Designing an antibody Fv against a Micromonosporaceae phosphotyrosine protein phosphatase I domain-containing protein

Target sequence: MSTDIPALLAATTAKLTAQFDGAHPHDTVARLVSDSYVALHRTAFADPRLPKLAERFATDRLTALAPADSTPSVLFICIHNAGRSQMGAALMRHHAQGAVQVHSAGSQPAATVSKSAAAVLADLGLTLDDAYSKPITAEILAAVDVVVIAGGSEAVPRLPGPRYEIWDLPHPPGNDLDGLRAIRDDIDTRVQALCAELNG

Starting Fv, with heavy (HC) and light (LC) chains each numbered sequentially: VH: EVQLVESGGGLVQPKGSLKLSCATSGFTFSDYFMHWVRQAPGKDLEWVARIFSEADDYATYYAASVKDRITISRDDSQSMLYLEMNSLRSEDTAMYYCVREIYYLYGYTLDFWGQGTTLTVSS VL: EIQMTQTTSSLSASLGDRVTISCRASQDIFNAVNWYQQQPDGAVKLLIYYASNLHSGVPSRFSGSGSGTDYSLTITNLEQEDIATYFCQQNFGISRTFGGGTKLEIK

The predicted pose of the binder on its target:
């Protein structure tokens, strides 16, 4: 299937330029749309979700550049943005109920999120169906109030602005669901404490 | 103190085979995408191959000019990158660089390069 | 496959000069271009990433610009250490193709 990438990116740029109602120059929107597409395109095979994911990622980056209200924000980071950071983000969304803006990223993002992480979250009635792995970008990293590093600390850039927290969590075992549940529960405890701090 | 040290170059006969190595240190090797880039004497830099991390099942991609003759591989436990070359031709004579890649803030970068190792294919 | 063209293969300038090195992509690459410096001994380092961002530790006399298919590297206040070959490189697709390089000599 032949994809006209320039036409796709131009359409997304026009959509997001209008959506942000002139808050960003057109060239800024075009750059973030293009880079978001490139950042997520890591295989030779077409990913049918890629156009939608690039638009979502660009939207999050543009939102970070146009500081919104005083809603507290958190970025969860691990190495692959497939397990620990995705669980932290899902648990924070669950507990905060919209009171905290939640992001996740990886220092070396995987192509897909962890099926094991999704499975252990399903025990709690939570899902990663809408989750995707993405790299750490300057717009989001500089804009959040708290960066939670759940793995890969040496590869995380340090920018002025956020408070950085390192959570001492083990690397998840690939085929030990009980071990992964223990990590999930540790994250859940820490997320509840952080959520209370940010809302209190 | 990131270090990338290539080895295994030398003089090889046409149609021969050679395996280049790159020993890495000073960073968590398994977290990075890796490349080989070559430069024939007095010529341009030419990208040869890339290999992704374990999270992407070590997916590999090759320049069209070398496809089917060259294999990139890695050993994360030893922090080693490899380039296996078969059916060598005179145009494979070059300096071969081991190169690290990461996405950094605004885009992908080839942020550290080794010193290179020279492969010469006799005519 | 995306081709990167640097039509100027060598360039001479005086200390203190301003020079601009050009690079053209065979298609729109949406600013996915990096610039590298290769020293005479063969050592290569990153200068500019994503068209215009200065890599850590690179002097501010280096800058990058451009859009679409046309990109450039500008060096101001040339110093002796700037004797090198400069390469552009695209990273829009899966491959990482390089331009032919521009050798800078100071006279």
């Amino acid at each position: 299937m032949s994809t006209d990438i320039p036409a796709l990116l131009a359409a997304t740029t026009a959509k997001l330029t209008a959506q942000f109602d002139g808050a960003h120059p057109h060239d800024t929107v075009a750059r973030l749309v293009s880079d978001s597409y490139v950042a997520l395109h890591r295989t030779a095979f077409a990913d049918p979700r890629l156009p939608k994911l690039a638009e979502r990622f660009a939207t999050d980056r543009l939102t970070a550049l146009a500081p919104a209200d005083s809603t507290p924000s958190v970025l969860f980071i691990c190495i692959h943005n497939a397990g620990r950071s995705q669980m932290g983000a899902a648990l924070m969304r669950h507990h905060a109920q919209g009171a905290v803006q939640v992001h996740s990223a990886g220092s070396q993002p995987a192509a897909t999120v962890s099926k094991s992480a999704a499975a252990v979250l399903a025990d709690l009635g939570l899902t990663l169906d809408d989750a995707y792995s993405k790299p750490i970008t300057a717009e989001i990293l500089a804009a959040v109030d708290v960066v939670v590093i759940a793995g890969g600390s040496e590869a995380v850039p340090r920018l002025p602005g956020p408070r950085y927290e390192i959570w001492d969590l083990p690397h998840p075992p690939g085929n030990d669901l009980d071990g992964l549940r223990a990590i999930r529960d540790d994250i859940d405890t820490r997320v509840q404490a952080l959520c209370a701090e940010l809302n209190g | 103190e990131v270090q990338l040290v290539e080895s295994g170059g030398g003089l090889v006969q046409p149609k021969g085979s050679l395996k280049l190595s790159c020993a890495t240190s000073g960073f968590t090797f398994s977290d990075y995408f890796m490349h080989w880039v070559r430069q024939a004497p007095g010529k341009d830099l030419e990208w040869v191959a890339r290999i992704f991390s374990e999270a992407d099942d070590y997916a590999t991609y090759y320049a069209a000019s070398v496809k089917d003759r060259i294999t990139i591989s890695r050993d994360d436990s030893q922090s080693m990158l490899y380039l296996e070359m078969n059916s060598l031709r005179s145009e494979d004579t070059a300096m071969y660089y081991c190169v690290r890649e990461i996405y950094y803030l605004y885009g992908y970068t080839l942020d550290f390069w080794g010193q290179g190792t020279t492969l010469t294919v006799s005519s | 496959e995306i081709q990167m063209t640097q039509t100027t293969s060598s360039l001479s300038a005086s200390l203190g000069d301003r020079v601009t090195i050009s690079c053209r992509a065979s298609q729109d690459i949406f600013n996915a271009v990096n610039w590298y410096q290769q020293q005479p001994d063969g050592a290569v380092k990153l200068l500019i990433y994503y068209a215009s961002n200065l890599h850590s530790g690179v002097p501010s006399r280096f800058s990058g610009s451009g859009s679409g298919t046309d990109y450039s590297l500008t060096i101001t206040n040339l110093e002796q250490e700037d004797i090198a070959t400069y390469f552009c490189q695209q990273n829009f697709g899966i491959s990482r193709t390089f331009g032919g390089g521009t050798k800078l000599e100071i006279k």

All structures and binding effects here are computed predictions, not experimental observations.

1. HC p.Asp56Tyr replaces a CDR-H2 aspartate that hydrogen-bonds to the backbone of target Ala111. This variant is predicted to bind about as well as the starting design, which stays the best so far. The tyrosine lies against target Arg42, Pro109 and Ala110 and bonds to the Pro109 backbone instead, apparently an even trade.

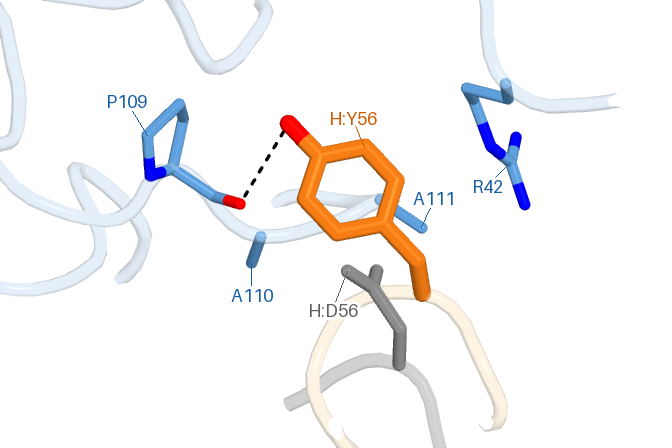
HC p.Asp56Tyr near target Arg42 and Pro109 to Ala111, with the old side chain gray, the new one orange and target residues blue. These views use one predicted model apiece and draw its polar contacts as dashes; the discussion ignores those that don't recur across predictions.

2. HC p.Phe52Arg removes a CDR-H2 ring that rests against target Arg42. Taken on its own, it appears to disfavor predicted binding and is dropped. The arginine contacts target Thr43 instead, and hydrogen bonds to the backbones of target Ala138 and Arg31 disappear elsewhere. Its bulky charged tip may fit poorly here, with no hydrogen bond to pay for the lost ring contact.

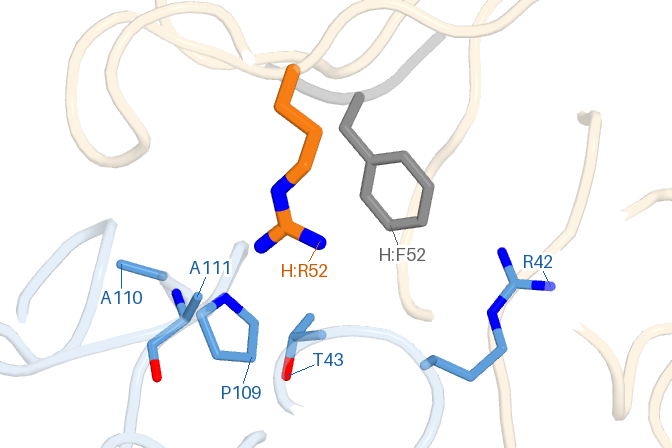
HC p.Phe52Arg with target Arg42, Thr43 and Pro109 to Ala111.

3. HC p.Tyr103Trp changes a CDR-H3 tyrosine that hydrogen-bonds to target Asp35 and touches Ala39, Pro135 and Thr137. Here predicted binding improves, making this the best design so far. Tryptophan keeps the contacts with target Ala39 and Pro135 and bonds to the Ile136 backbone. A broad ring with an NH donor probably suits this patch of small nonpolar side chains and exposed backbone, enough to outweigh the lost Asp35 bond.

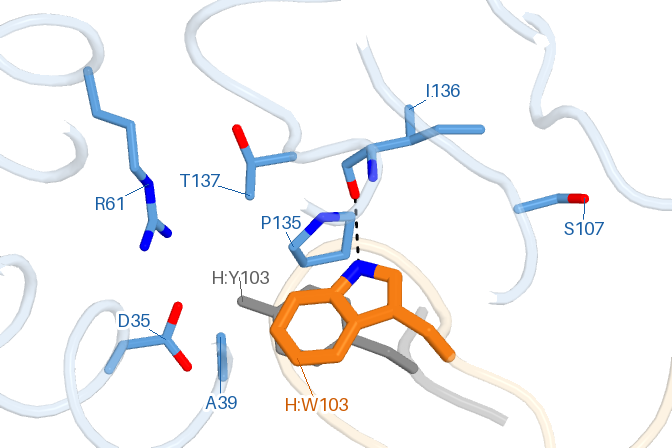
HC p.Tyr103Trp with target Asp35, Ala39 and Pro135 to Thr137.

4. HC p.Phe52Lys again replaces the ring beside target Arg42. There is reason to expect binding neither stronger nor weaker than in the best design so far, and the variant is set aside. Lysine hydrogen-bonds to the backbone of target Thr43, perhaps offsetting the loss of both the ring and a salt bridge between HC Asp56 and target Arg42. Positive charge alone therefore seems not to explain the arginine result, although the backgrounds differ.

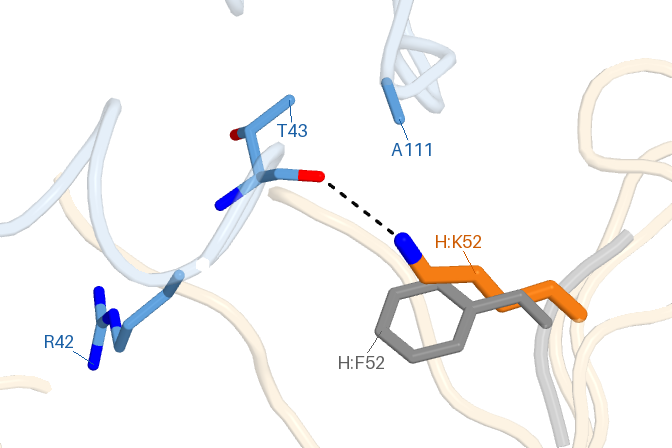
HC p.Phe52Lys with target Arg42, Thr43 and Ala111.

5. HC p.Ala55Ser adds a hydroxyl to a CDR-H2 alanine that touches target His80. For predicted binding it is detrimental, so alanine stays. Serine still meets target His80 but gains no hydrogen bond, while HC Ile102 loses touch with target Gln108 and LC Ile94 with target Thr43. Partly burying a hydroxyl without a partner may be the cost.

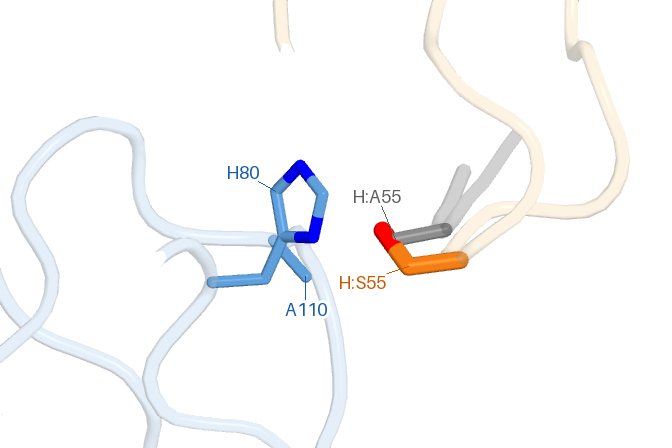
HC p.Ala55Ser with target His80 and Ala110.

6. HC p.Phe52Ile, p.Tyr104Ser, p.Leu105Phe and p.Gly107Ala come together. Beforehand, HC Phe52 touches target Arg42, and in CDR-H3, HC Tyr104 touches target Pro157, HC Leu105 touches target Ala138 and Pro157, and HC Gly107 has no lasting contact. This variant is predicted to bind worse and is dropped. HC Phe105 spreads over target Ile136 to Ala138, Leu141 and Pro157, but the other new residues make no stable contact. Losses around target Arg42 and Gln108 may outweigh that gain, though no single replacement can be blamed.

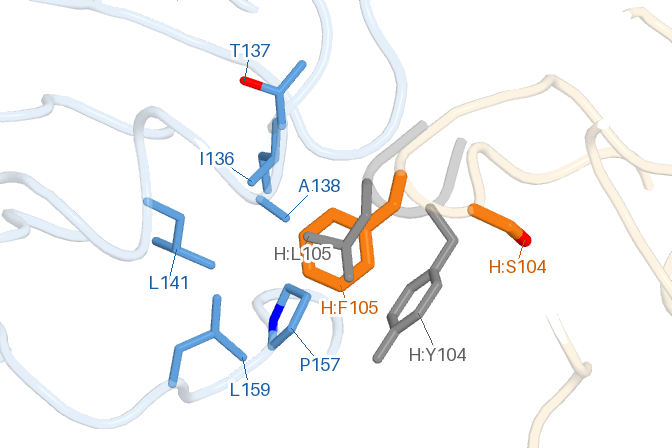
HC p.Leu105Phe and p.Tyr104Ser with target Ile136 to Ala138, Leu141 and Pro157.

7. HC p.Phe33Trp enlarges a CDR-H1 ring lying against target Arg42 and Gln108. Taken alone, it appears to favor predicted binding and gives the new best design so far. Tryptophan keeps both contacts and reaches target Pro109, while HC Tyr32 meets target Gln108 and HC Tyr108 regains its bond to the target Ala39 backbone. The larger ring probably fills this space better, and aromatic faces generally pair well with arginine and proline.

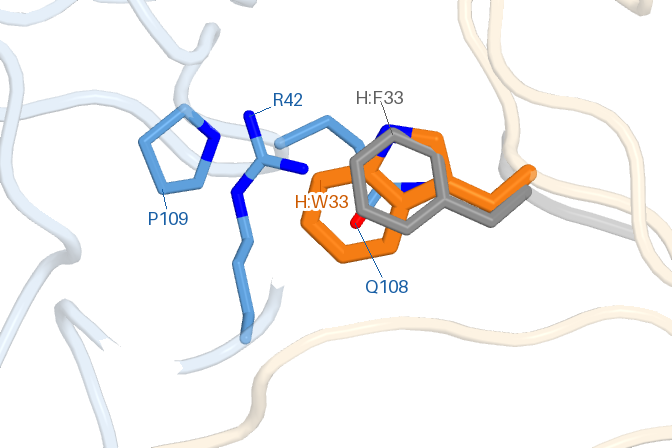
HC p.Phe33Trp with target Arg42, Gln108 and Pro109.

8. LC p.Asn91Asp puts a charge on a CDR-L3 residue that only grazes target Val38. In this case predicted binding worsens, and asparagine is kept. The aspartate forms a salt bridge and a backbone hydrogen bond with target Arg42, but HC Asp56 loses its own bridge to that arginine and HC Trp33 loses target Pro109. The new bridge may merely displace the old one while disturbing nearby packing.

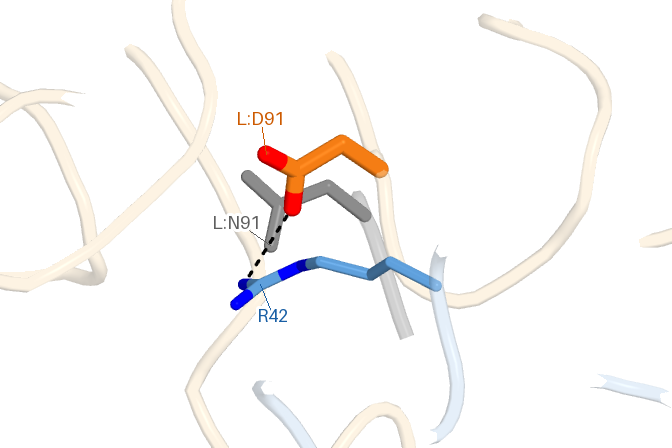
LC p.Asn91Asp with target Arg42.

9. HC p.Ser53Thr adds a methyl group to a CDR-H2 serine just within reach of target His80. Binding is expected to be neither stronger nor weaker, so the best design so far stands. Threonine sits more firmly against target His80, but HC Glu101 loses a backbone hydrogen bond with target Gln108. These small shifts may cancel.

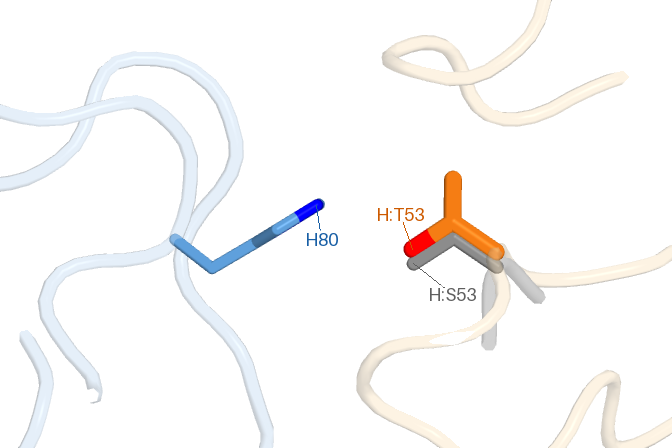
HC p.Ser53Thr with target His80.

10. This variant combines HC p.Trp33Leu, p.Ala55Met, p.Asp56Met and p.Tyr106Asn. On the target, the old residues respectively touch Arg42, Gln108 and Pro109; His80; Arg42, Ala110 and Ala111; and Ala138 and Glu139. For predicted binding the set is strongly detrimental and is discarded. HC Leu33 retains only target Arg42, and HC Asn106 merely brushes target Arg61. The methionines add contacts around target Ala110, but HC Met56 cannot reproduce the aspartate's salt bridge or hydrogen bond. Losing aromatic and polar anchors together is a plausible cause, with the individual shares unknown.

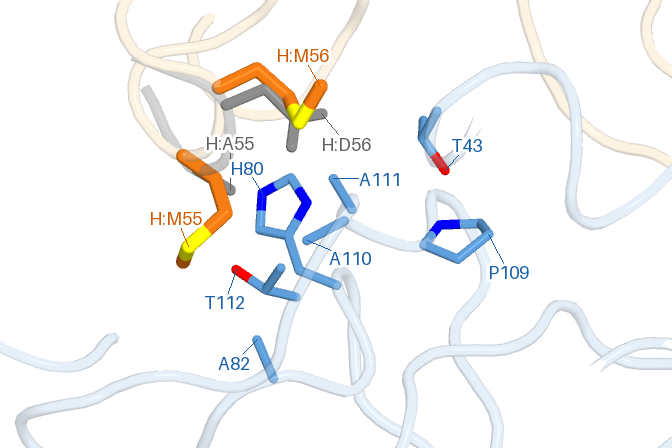
HC p.Asp56Met and p.Ala55Met with target Thr43, His80, Ala82, Ala110 and Ala111.

11. HC p.Tyr104Leu removes the CDR-H3 ring resting on target Pro157. The variant is predicted to bind no differently and is not carried forward. Leucine makes no lasting target contact, while neighboring HC Leu105 picks up target Ile136 and Thr137. Either the ring contributes little or its neighbor compensates.

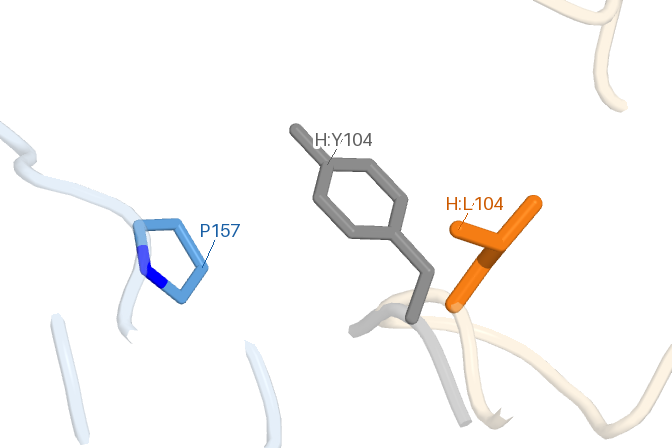
HC p.Tyr104Leu with target Pro157.

12. HC p.Phe52Lys, p.Ser53Thr and p.Ala55Pro come with LC p.Arg96Asp. Beforehand, HC Phe52 touches target Arg42 and Thr43, HC Ser53 and Ala55 sit by target His80, and LC Arg96 in CDR-L3 has no stable contact. Taken together, they appear to favor predicted binding, and all four enter the best design so far. HC Lys52 bonds to the target Thr43 backbone, and HC Thr53 and Pro55 stay by target His80. LC Asp96 and HC Glu101 now form salt bridges with target Arg42, while HC Asp56 gives up its own. Reversing a positive charge near that arginine is an appealing explanation, since the lysine and threonine each seem neutral alone. However, proline could also help by stiffening CDR-H2, and neither it nor the aspartate is tested separately.

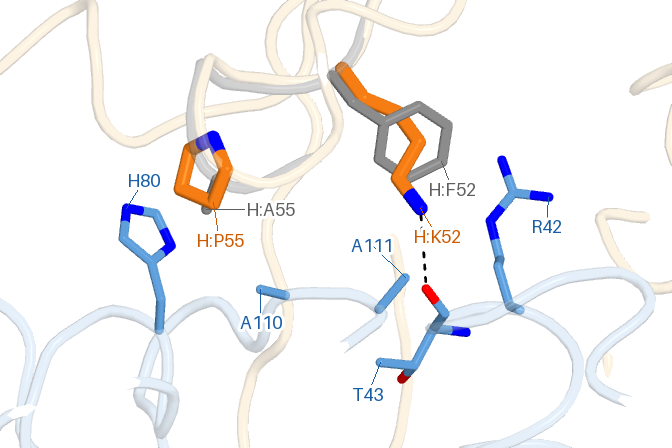
HC p.Phe52Lys and p.Ala55Pro with target Arg42, Thr43, His80, Ala110 and Ala111.

13. LC p.Tyr50Ile replaces a CDR-L2 tyrosine that lies against target Asp35 and hydrogen-bonds to it. Here predicted binding holds, and the tyrosine stays. Isoleucine only skims target Asp35 and Val38, which suggests that the bond is worth little, perhaps because water can substitute for it.

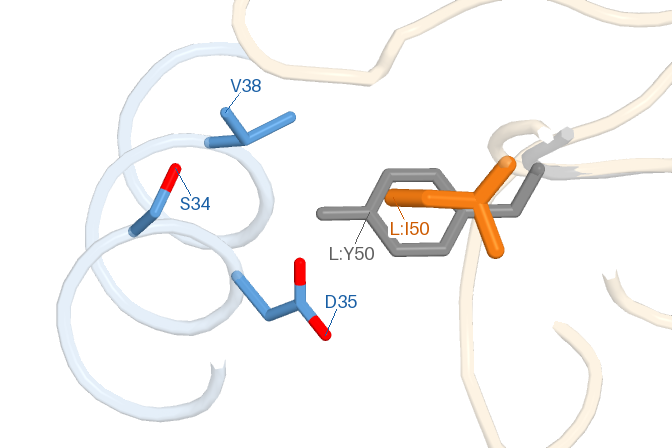
LC p.Tyr50Ile with target Ser34, Asp35 and Val38.

14. HC p.Lys52Phe and p.Trp103Tyr are combined with LC p.Asn91Asp and p.Asp96Gln. Going in, HC Lys52 bonds to target Thr43, HC Trp103 engages target Ala39, Gln108, Pro135 and Ile136, and both LC residues hold target Arg42. There is reason to expect much weaker binding, and the variant is dropped. HC Phe52 and LC Gln96 hardly reach the target, HC Tyr103 lacks the tryptophan's hydrogen bonds, and LC Asp91 bridges to target Arg42. The result agrees with the earlier single comparisons at HC 103 and LC 91, but cannot reveal what LC Asp96 is worth.

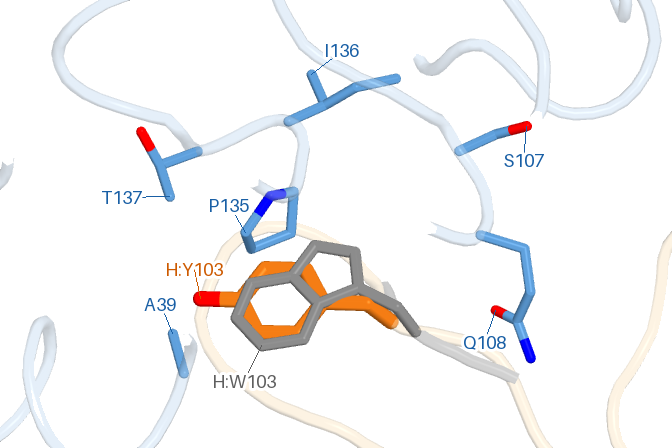
HC p.Trp103Tyr with target Ala39, Gln108 and Pro135 to Thr137.

15. HC p.Trp103Pro removes the ring that covers target Ala39 and Pro135, from a residue that also hydrogen-bonds with target Gln108 and Ile136. For predicted binding this is detrimental, so tryptophan remains. Proline touches only target Ser107 and Gln108, while HC Tyr104 and Tyr106 lose target Pro157 and Ala138, respectively. With little reach and no NH donor, proline probably leaves the patch unfilled and may also reshape the loop.

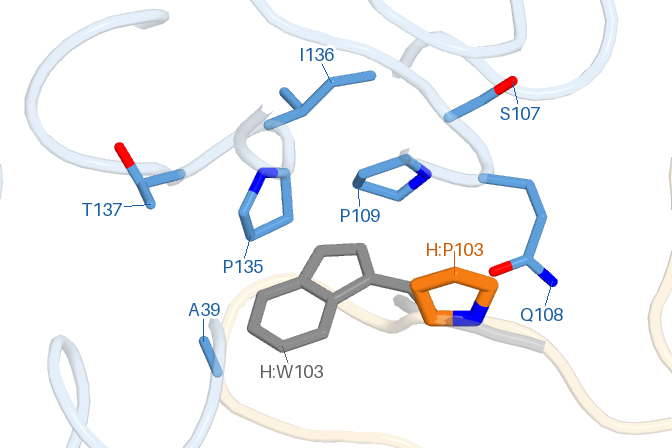
HC p.Trp103Pro with target Ala39, Ser107, Gln108, Pro135 and Ile136.

16. HC p.Tyr32Arg, p.Pro55Leu and p.Tyr108Phe come with LC p.Tyr50Phe. On the target, the old residues respectively touch Gln108; His80; Arg42 and Thr43; and Asp35, with the last two tyrosines hydrogen-bonding to Thr43 and Asp35. The variant is predicted to bind about the same and is not kept. HC Arg32 bonds to target Ser107 and Gln108, HC Leu55 adds target Ala110, and both phenylalanines keep ring contacts without the hydroxyl bonds. Gains and losses may balance, though the individual effects are unresolved.

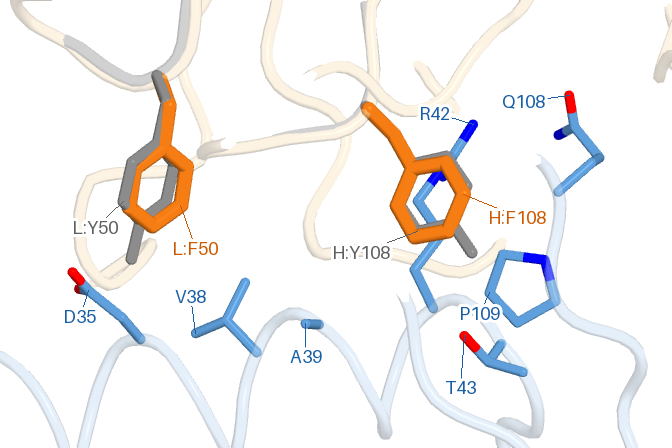
HC p.Tyr108Phe and LC p.Tyr50Phe with target Asp35, Val38, Ala39, Arg42, Thr43 and Pro109.

The best design overall is variant 12, carrying HC p.Phe33Trp, p.Phe52Lys, p.Ser53Thr, p.Ala55Pro and p.Tyr103Trp, plus LC p.Arg96Asp. It is predicted to bind far better than the start, with a confidently modelled interface.

Final sequence: VH: EVQLVESGGGLVQPKGSLKLSCATSGFTFSDYWMHWVRQAPGKDLEWVARIKTEPDDYATYYAASVKDRITISRDDSQSMLYLEMNSLRSEDTAMYYCVREIWYLYGYTLDFWGQGTTLTVSS VL: EIQMTQTTSSLSASLGDRVTISCRASQDIFNAVNWYQQQPDGAVKLLIYYASNLHSGVPSRFSGSGSGTDYSLTITNLEQEDIATYFCQQNFGISDTFGGGTKLEIK

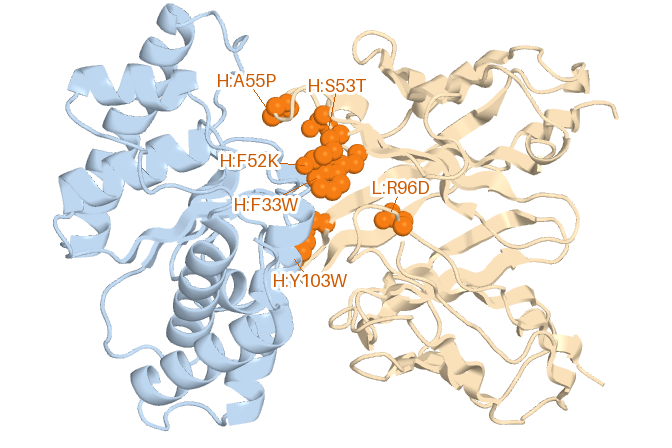
The whole final complex, with the target pale blue, the binder pale orange and side chains that differ from the start as orange spheres.

The predictions most clearly favor tryptophan at two positions: HC 103, covering target Ala39 and Pro135 and bonding to the Ile136 backbone, and HC 33, against target Arg42. That arginine is the hub of the interface, and the best design meets it with HC Glu101 and LC Asp96 while keeping LC Asn91 neutral. Support for LC Asp96, like that for nonpolar HC Pro55 beside target His80, comes only from combined replacements. HC 52 accepts phenylalanine or a lysine that reaches the target Thr43 backbone.

LC Phe30 and Phe92 cover the target helices around Ile5 and Val38, and HC Leu105 and Tyr106 cover target Ala138, although their importance is not tested individually. HC 53, HC 104 and LC 50 look tolerant of the replacements tried.

The predictions argue against arginine at HC 52, serine at HC 55, aspartate at LC 91, and shrinking HC Trp103. They also caution against giving up several aromatic and polar contacts at once, or assuming that a new salt bridge helps when it may displace another.